# Antibody substitutions against a helical face of VapC

The antibody Fv covers a helical surface of an archaeal tRNA(fMet)-specific endonuclease, VapC. On this surface, arginines, a lysine, a glutamate and a glutamine lie among aliphatic side chains and a tyrosine.

Target sequence: MIRMVEVLVDTSFIIAMANIPIKGMDRLEVKLGRVEFLIPDVVVKELERIAIDAGVKRAREARAALQLIYDARFRSKARMIDITKVSDTEGKSAKEGKVGSKVDDLIVGYAESAGCYVATLDREMIRRLRGRCAGIITLQDDTLTIA

Starting design: VH: EVQLQESGPSLVKPSQTLSLTCSVTGDSVADNLWSWIRKFPGNKLEYMGYIDEDDDRLYHPSLKSRISITRDTSKNQYYLQLNSVTTEDTATYYCARFPLEYWGQGTSVTVSS VL: DIVLTQSPATLSVTPGDSVSLSCRASQSVVIFLHWYQQKSHESPRLLIKYTSSLESGIPSRFSGSGSGTDFTLSINSVETEDFGMYFCQQDLSQPYTFGGGTKLEIK

This is the structural model for those sequences.
Amino acid sequence: MIRMVEVLVDTSFIIAMANIPIKGMDRLEVKLGRVEFLIPDVVVKELERIAIDAGVKRAREARAALQLIYDARFRSKARMIDITKVSDTEGKSAKEGKVGSKVDDLIVGYAESAGCYVATLDREMIRRLRGRCAGIITLQDDTLTIA
Amino acid sequence: EVQLQESGPSLVKPSQTLSLTCSVTGDSVADNLWSWIRKFPGNKLEYMGYIDEDDDRLYHPSLKSRISITRDTSKNQYYLQLNSVTTEDTATYYCARFPLEYWGQGTSVTVSS
Amino acid sequence: DIVLTQSPATLSVTPGDSVSLSCRASQSVVIFLHWYQQKSHESPRLLIKYTSSLESGIPSRFSGSGSGTDFTLSINSVETEDFGMYFCQQDLSQPYTFGGGTKLEIK
């Protein structure tokens, strides 16, 4: 019986995957089971914005990430998801308030609710996620590690 | 205002090297991506490649063995060199800044013996 | 390679007509689909970038729509200066490619 592990990715991680020769996937899967990447729609939209509006090098990195997301070999190990559907028993819909960093907030909320892993290079995201998701995957240089 | 203008021979013999120059004003070839595109008889457009700000190049795979794109920042020019041409290389050649907002006026090149 | 298929190959219209030109990609190009106009003996002119963004200086009668694999260039009330060739182009995946073109001509 093959154990499947869902890994929610943020923008920093998917950009790294597309632009760095990543090592350690086999070792990670021995520890965790077969990995399925969850690509939030909001991350795809953020990549589109970067690919259009950022400086030349950053835009090129974002285009590489978009190419990876739509590559057939990667798609066999990944799926796109909508993370804006996080259910909350609190009267959150009754509260009218300002939304902070929407992408980061949505990732933390989804990961906490679903109990999935999160892949990120962002140290602030790692701090926010501690103890609130199944675990955190990051890079040490070019090698996948569990934070 | 960014302006590009192609220059070079209009006739090249088969097996020779096609060499074209793009002169740029209103921007620096040291920045951004600088492209070559060609239009064949019959209105088929082909993106040939670019040179970027780090002097890295991207070439169309079918041309990779015989194309070279270079630049000279002191003259604010960049260049196309296409080796071993055949009659199938007959086209109008354009220089353009990526993403292709600014184009030169084009230069017609015929490859014929 | 991503193939861009434009249809129709030729579109004959009277000034004042509204028209739509189609571009279909063999794989998703997300939003990285651009439209160009080329008149006889002129360079291509960018009309629409990133599917739907009108380039500065282009008349508002031009608009673009679509996503992924199916894209449309629309011209509301064609004017005499609009006749010529129209090309779509993708720059998501290398090699970057152009469609075969649609000729817009007077009826």

All structures and binding changes here come from computational prediction, not from experiment. Numbering is sequential along each chain shown. Antibody residues are marked VH or VL, and unmarked residues belong to the target.

## 1. VL D91S + VL Q94L

In CDR-L3, VL Asp91 forms a salt bridge with Arg63, while VL Gln94 only grazes Gln67. Replacing them with serine and leucine is predicted to be very harmful. The model cannot place this mutant reliably on the target. Losing the charge pair is a plausible cause, but the two substitutions cannot be judged separately.

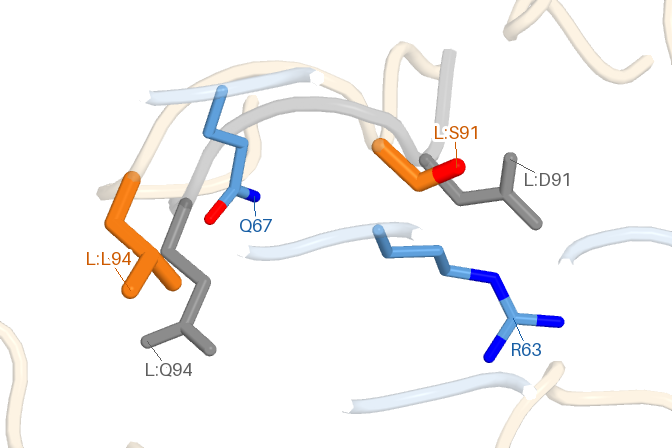
VL D91S + VL Q94L near Arg63 and Gln67, with old side chains in gray, new ones in orange and target residues in blue. Only one of the repeated predictions is pictured each time, with dashes for its possible hydrogen bonds; the text goes by what most predictions agree on, which may be fewer bonds.

## 2. VL I31H

VL Ile31, in CDR-L1, rests against Glu48. With histidine in its place, predicted affinity falls sharply. No dependable binding arrangement emerges, so the reason is uncertain; a rigid ring may fit poorly where an aliphatic chain sat.

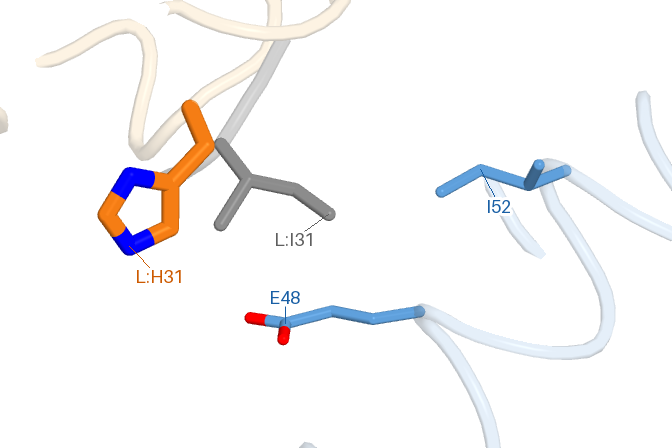
VL I31H with Glu48 and Ile52.

## 3. VL I31K

The same VL Ile31, lying against Glu48, becomes lysine. This is predicted to be harmless but brings no gain, so the starting design remains the running best. Lysine keeps the contact and adds a salt bridge to Glu48. Elsewhere, VH Glu53 loses its bridge to Arg60 and VL Leu92 shifts its packing from Gln67 to Arg63, so gains and losses may cancel.

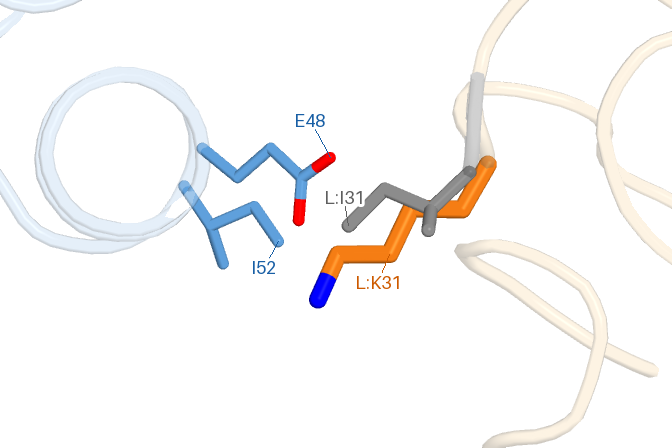
VL I31K with Glu48 and Ile52.

## 4. VL Y50W

VL Tyr50, in CDR-L2, leans on Ile52 and hydrogen-bonds to Arg63. The tryptophan mutant is far less likely to bind, by the model, and has no trustworthy placement. Tryptophan is also aromatic, but its larger ring system and lack of a hydroxyl may spoil the fit.

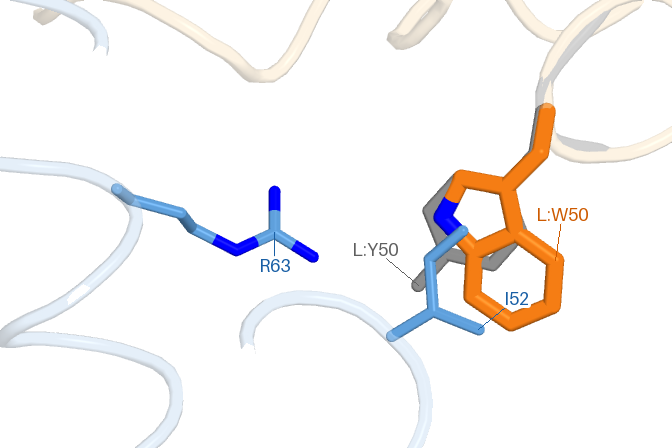
VL Y50W overlaid on the earlier design's pose, with Ile52 and Arg63.

## 5. VL S93A

VL Ser93, in CDR-L3, makes only glancing contact with Gln67. Alanine here is expected to help, and the mutant becomes the running best. Its methyl group settles against Gln67, VL Leu92 gains contact with Arg63, and VH Tyr50 hydrogen-bonds to Arg60, although the VH Glu53 bridge to Arg60 disappears. Removing the hydroxyl may let the loop sit more snugly.

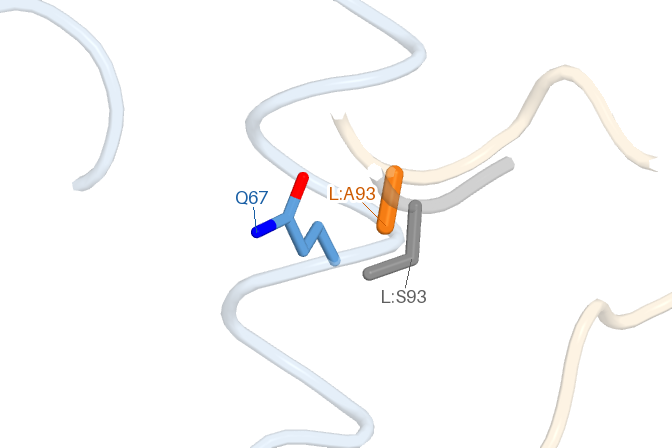
VL S93A beside Gln67.

## 6. VH D52G + VL Y50R

VH Asp52, in CDR-H2, is salt-bridged to Arg60, and VL Tyr50 lies against Ile52. With glycine and arginine in their places, predicted affinity falls steeply. The model finds no convincing complex. Removing an acid and adding a base both seem ill suited to an arginine-bearing surface, though their shares of the loss are unknown.

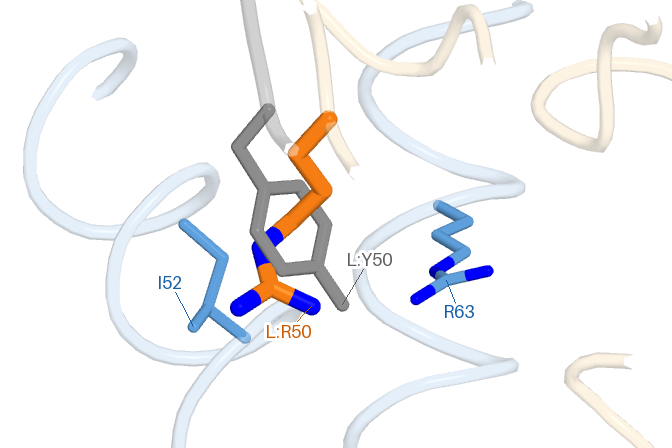
The VL Y50R substitution with Ile52 and Arg63.

## 7. VL F32N

VL Phe32, in CDR-L1, nestles among Glu48, Ala51, Arg63 and Leu66. Exchanging it for asparagine is expected to hurt badly. The mutant's position on the target is unresolved. A small polar amide probably cannot replace the broad nonpolar surface that the ring offers these residues.

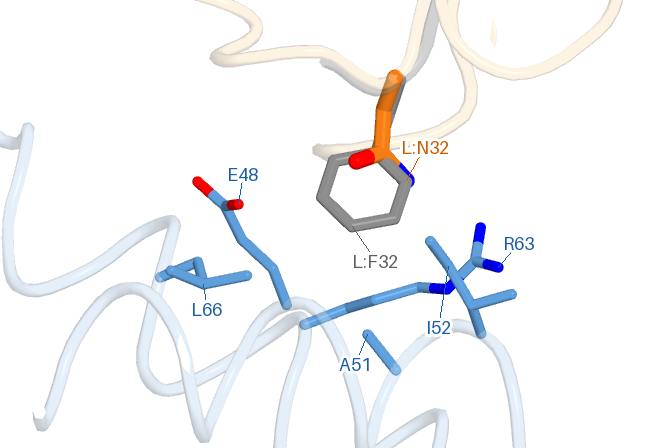
VL F32N overlaid on the earlier design's pose, with Glu48, Ala51, Ile52, Arg63 and Leu66.

## 8. VH D52L

VH Asp52, a salt-bridge partner of Arg60, becomes leucine. The substitution is predicted to be harmful. Leucine still touches Arg60 but cannot pair with its charge, and neighboring VH Glu53 loses contact with Val56. Since leucine and aspartate branch alike, charge is probably what matters here.

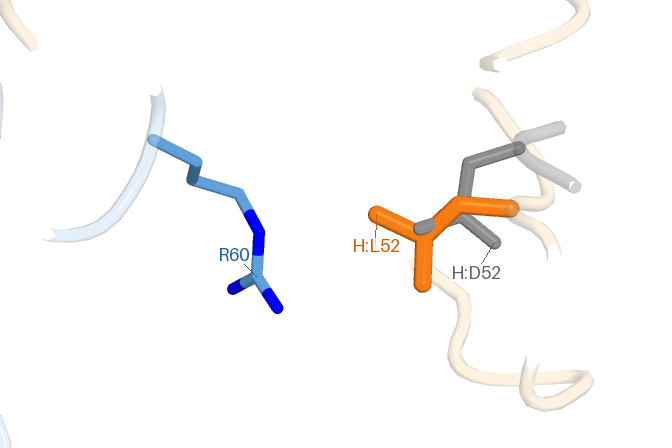
VH D52L beside Arg60.

## 9. VH E53D + VL D91S

VH Glu53, in CDR-H2, rests on Val56, while VL Asp91 holds Arg63 through a salt bridge and a backbone hydrogen bond. Shortening them to aspartate and serine makes binding much less likely, by the model. Both new residues scarcely reach their partners, the antibody shifts, and VH Tyr50 loses its hydrogen bond to Arg60. VL D91S is shared with mutant 1, which casts suspicion on it, but neither mutant isolates it.

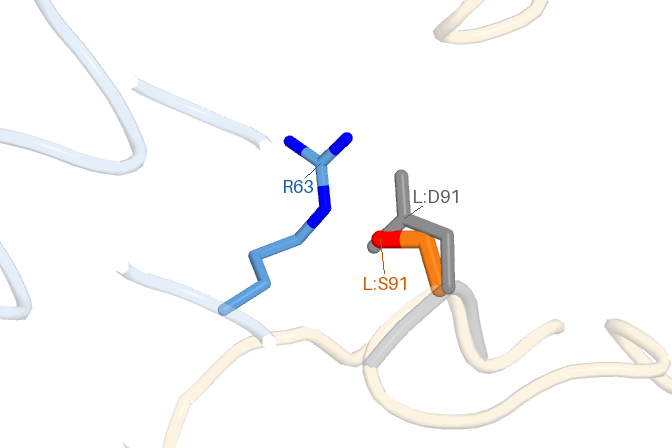
The VL D91S substitution beside Arg63.

## 10. VL V30I

VL Val30, in CDR-L1, touches Glu48 and Tyr70, and isoleucine lengthens it by one carbon. Predicted affinity falls a long way. The new side chain keeps Tyr70 but trades Glu48 for Leu66. Contacts also vanish between VL Ser28 and Tyr70, VL Leu92 and Arg63, and VH Tyr50 and Arg60, suggesting that extra bulk here disturbs the wider interface.

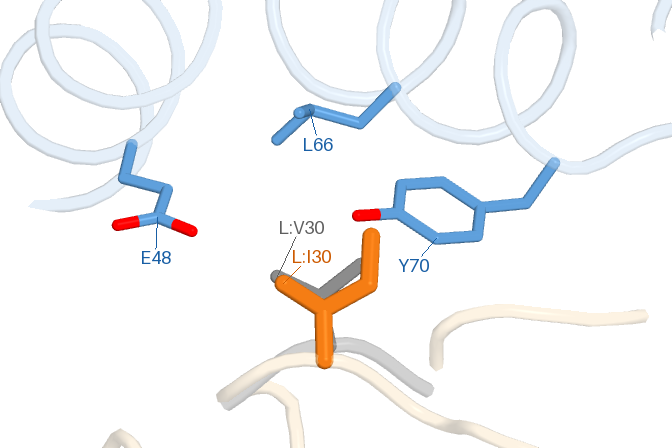
VL V30I with Glu48, Leu66 and Tyr70.

## 11. VL Y50D

Aspartate replaces VL Tyr50, which sits against Ile52. The change is predicted to be severely harmful, and no reliable complex results. A short acid is a poor partner for isoleucine. Together with the tryptophan and arginine mutants, this suggests that the site prefers an uncharged ring of tyrosine's size.

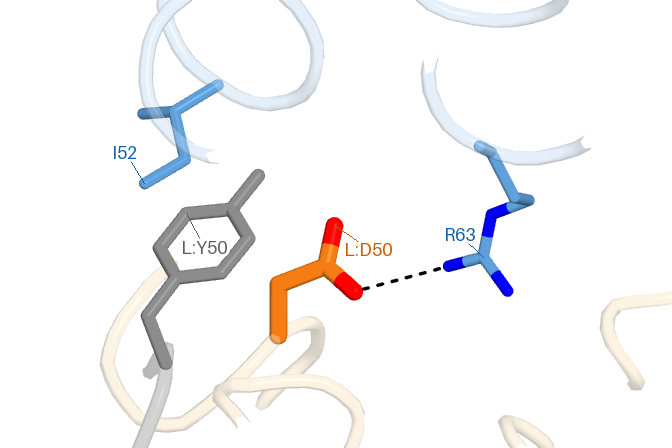
VL Y50D with Ile52 and Arg63.

## 12. VL Q94E

VL Gln94, which just brushes Gln67, becomes glutamate. Predicted affinity rises, and the substitution joins VL S93A in the running best. VL Glu94 forms a salt bridge with Arg60, so both antibody chains now engage that arginine. Glutamine and glutamate have nearly the same shape, making the added charge the likely reason.

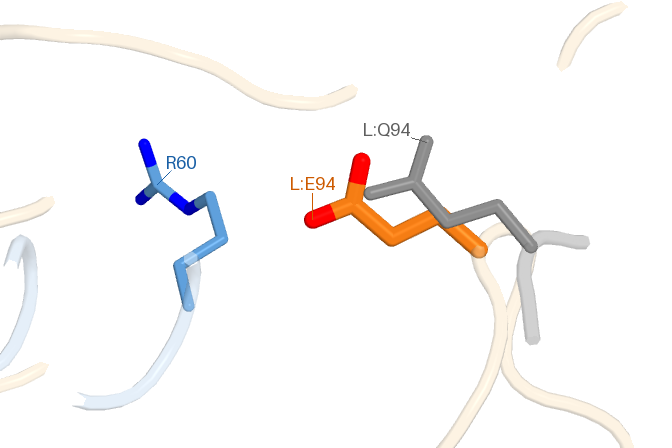
VL Q94E beside Arg60.

## 13. VH L33E + VH L58F

VH Leu33, in CDR-H1, contacts Val56, whereas VH Leu58, in CDR-H2, has no lasting contact with the target. Changing them to glutamate and phenylalanine is predicted to be helpful, and both enter the running best. VH Glu33 makes a salt bridge to Arg60, VH Phe58 finds no stable partner, and VL Asp91 loses its bridge to Arg63. More negative charge around Arg60 may explain the gain, but neither substitution is tested alone.

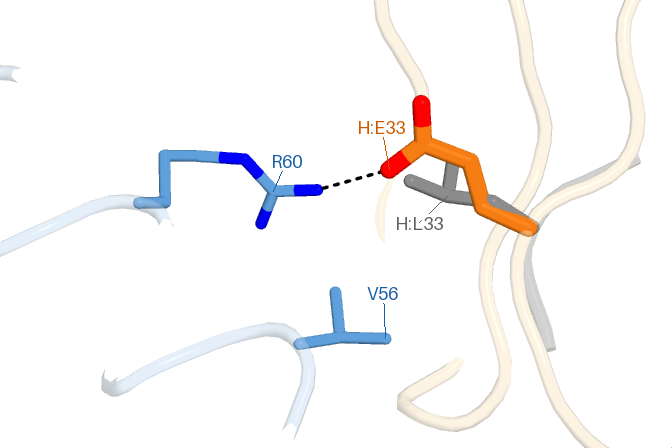
The VH L33E substitution with Val56 and Arg60.

## 14. VL P95L

VL Pro95, in CDR-L3, does not consistently touch the target. Leucine leaves predicted affinity about level and is not carried forward. It also stays clear of the target, while contacts elsewhere rearrange. VH Glu33 takes over Val56 from VH Asp52 and VH Glu53, VH Asp52 and VH Asp54 engage Lys57, and VL Ala93 leaves Gln67. These exchanges may balance out.

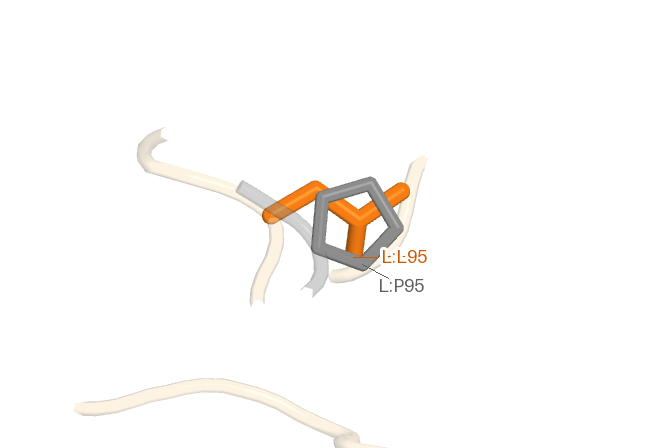
VL P95L, with no target residue near enough to draw.

## 15. VL V30I + VL Y96N

VL Val30 lies against Glu48 and Tyr70, and VL Tyr96, in CDR-L3, skims Arg63. Isoleucine and asparagine together are expected to hurt greatly. VL Ile30 again swaps Glu48 for Leu66, and VL Asn96 hardly reaches Arg60. That arginine loses its bonds to VH Tyr50 and VH Asp52, and new salt bridges to Lys57 apparently do not compensate. VL V30I could suffice for the loss, given mutant 10, so the effect of VL Y96N is unknown.

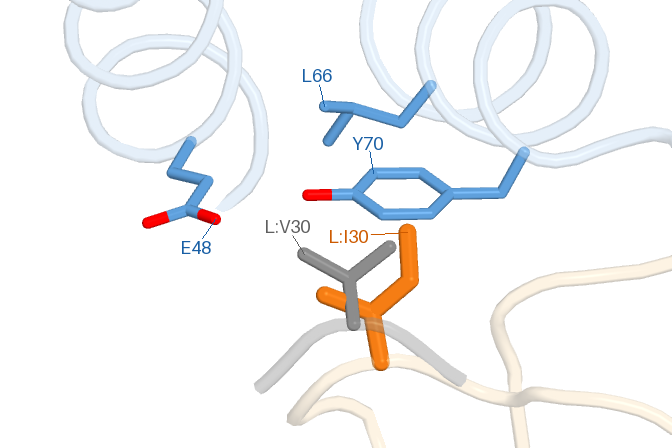
The VL V30I substitution with Glu48, Leu66 and Tyr70.

## 16. VL L92S

VL Leu92, in CDR-L3, fits against Arg63, Leu66 and Gln67, with a backbone hydrogen bond to the last. By the model, the serine mutant is much less likely to bind. Serine hydrogen-bonds to Gln67 but gives up the packing, and VH Phe98, VL Ser28 and VL Val30 lose contacts too. New hydrogen bonds from VL Ser28 to Gln67 and VL Tyr96 to Arg63 seem a poor exchange for buried nonpolar surface.

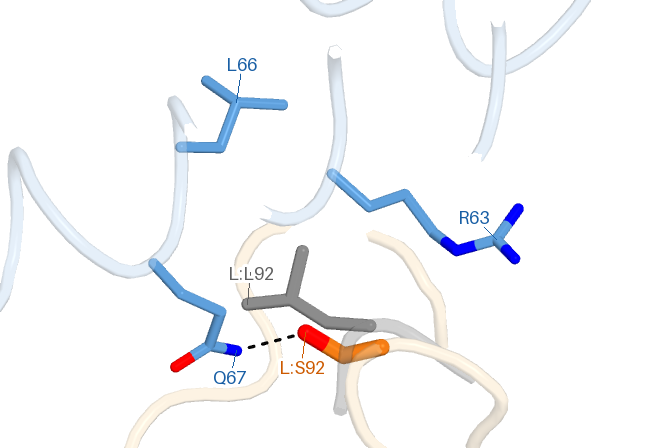
VL L92S with Arg63, Leu66 and Gln67.

## 17. VH E53F

VH Glu53, in contact with Val56, becomes phenylalanine. The substitution is predicted to be neutral, leaving the running best unchanged. The ring touches Val56 and Lys57, and VH Asp52 and VH Asp54 form salt bridges to Lys57. However, VH Asp52 leaves Val56 and VL Glu94 loses its bridge to Arg60, which may offset the additions.

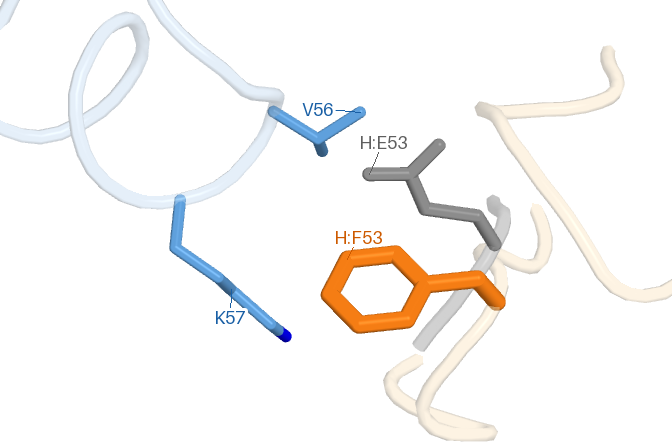
VH E53F with Val56 and Lys57.

## The final design and what the predictions favor

The overall best is mutant 13, which carries VH L33E + VH L58F + VL S93A + VL Q94E. Its predicted binding is far better than that of the starting design, and its interface is modelled with confidence.

Final design: VH: EVQLQESGPSLVKPSQTLSLTCSVTGDSVADNEWSWIRKFPGNKLEYMGYIDEDDDRFYHPSLKSRISITRDTSKNQYYLQLNSVTTEDTATYYCARFPLEYWGQGTSVTVSS VL: DIVLTQSPATLSVTPGDSVSLSCRASQSVVIFLHWYQQKSHESPRLLIKYTSSLESGIPSRFSGSGSGTDFTLSINSVETEDFGMYFCQQDLAEPYTFGGGTKLEIK

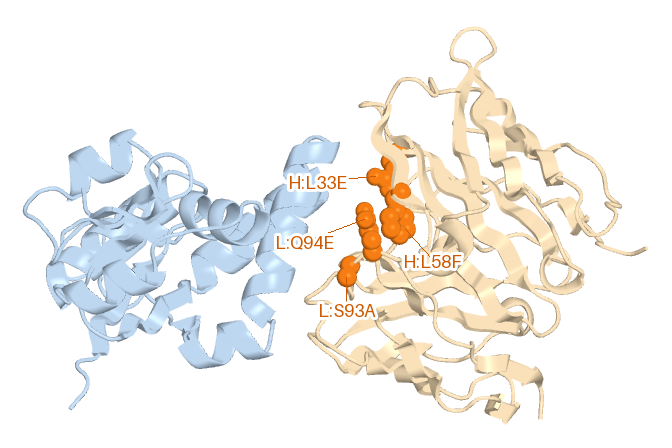
The whole final complex, with the target in pale blue, the antibody in pale orange and side chains that differ from the start as orange spheres.

The predictions favor acidic side chains around Arg60, supplied by VH Glu33, VH Asp52 and VL Glu94, with a hydrogen bond from VH Tyr50. They also favor closely fitted nonpolar contacts: VL Val30 against Glu48 and Tyr70, the VL Phe32 ring against Ala51 and Leu66, VL Tyr50 against Ile52, VL Leu92 across Arg63, Leu66 and Gln67, and a small VL Ala93 beside Gln67. Arg63 is further held by VH Phe98 and a backbone hydrogen bond from VL Asp91, which seems worth keeping even without its salt bridge.

The model tolerates lysine at VL 31, leucine at VL 95 and phenylalanine at VH 53, but the accompanying salt bridges to Glu48 or Lys57 bring no net gain. It disfavors extra bulk at VL 30, histidine at VL 31, larger or charged replacements for VL Tyr50, small polar residues at VL 32 or VL 92, and removal of the acid at VH 52.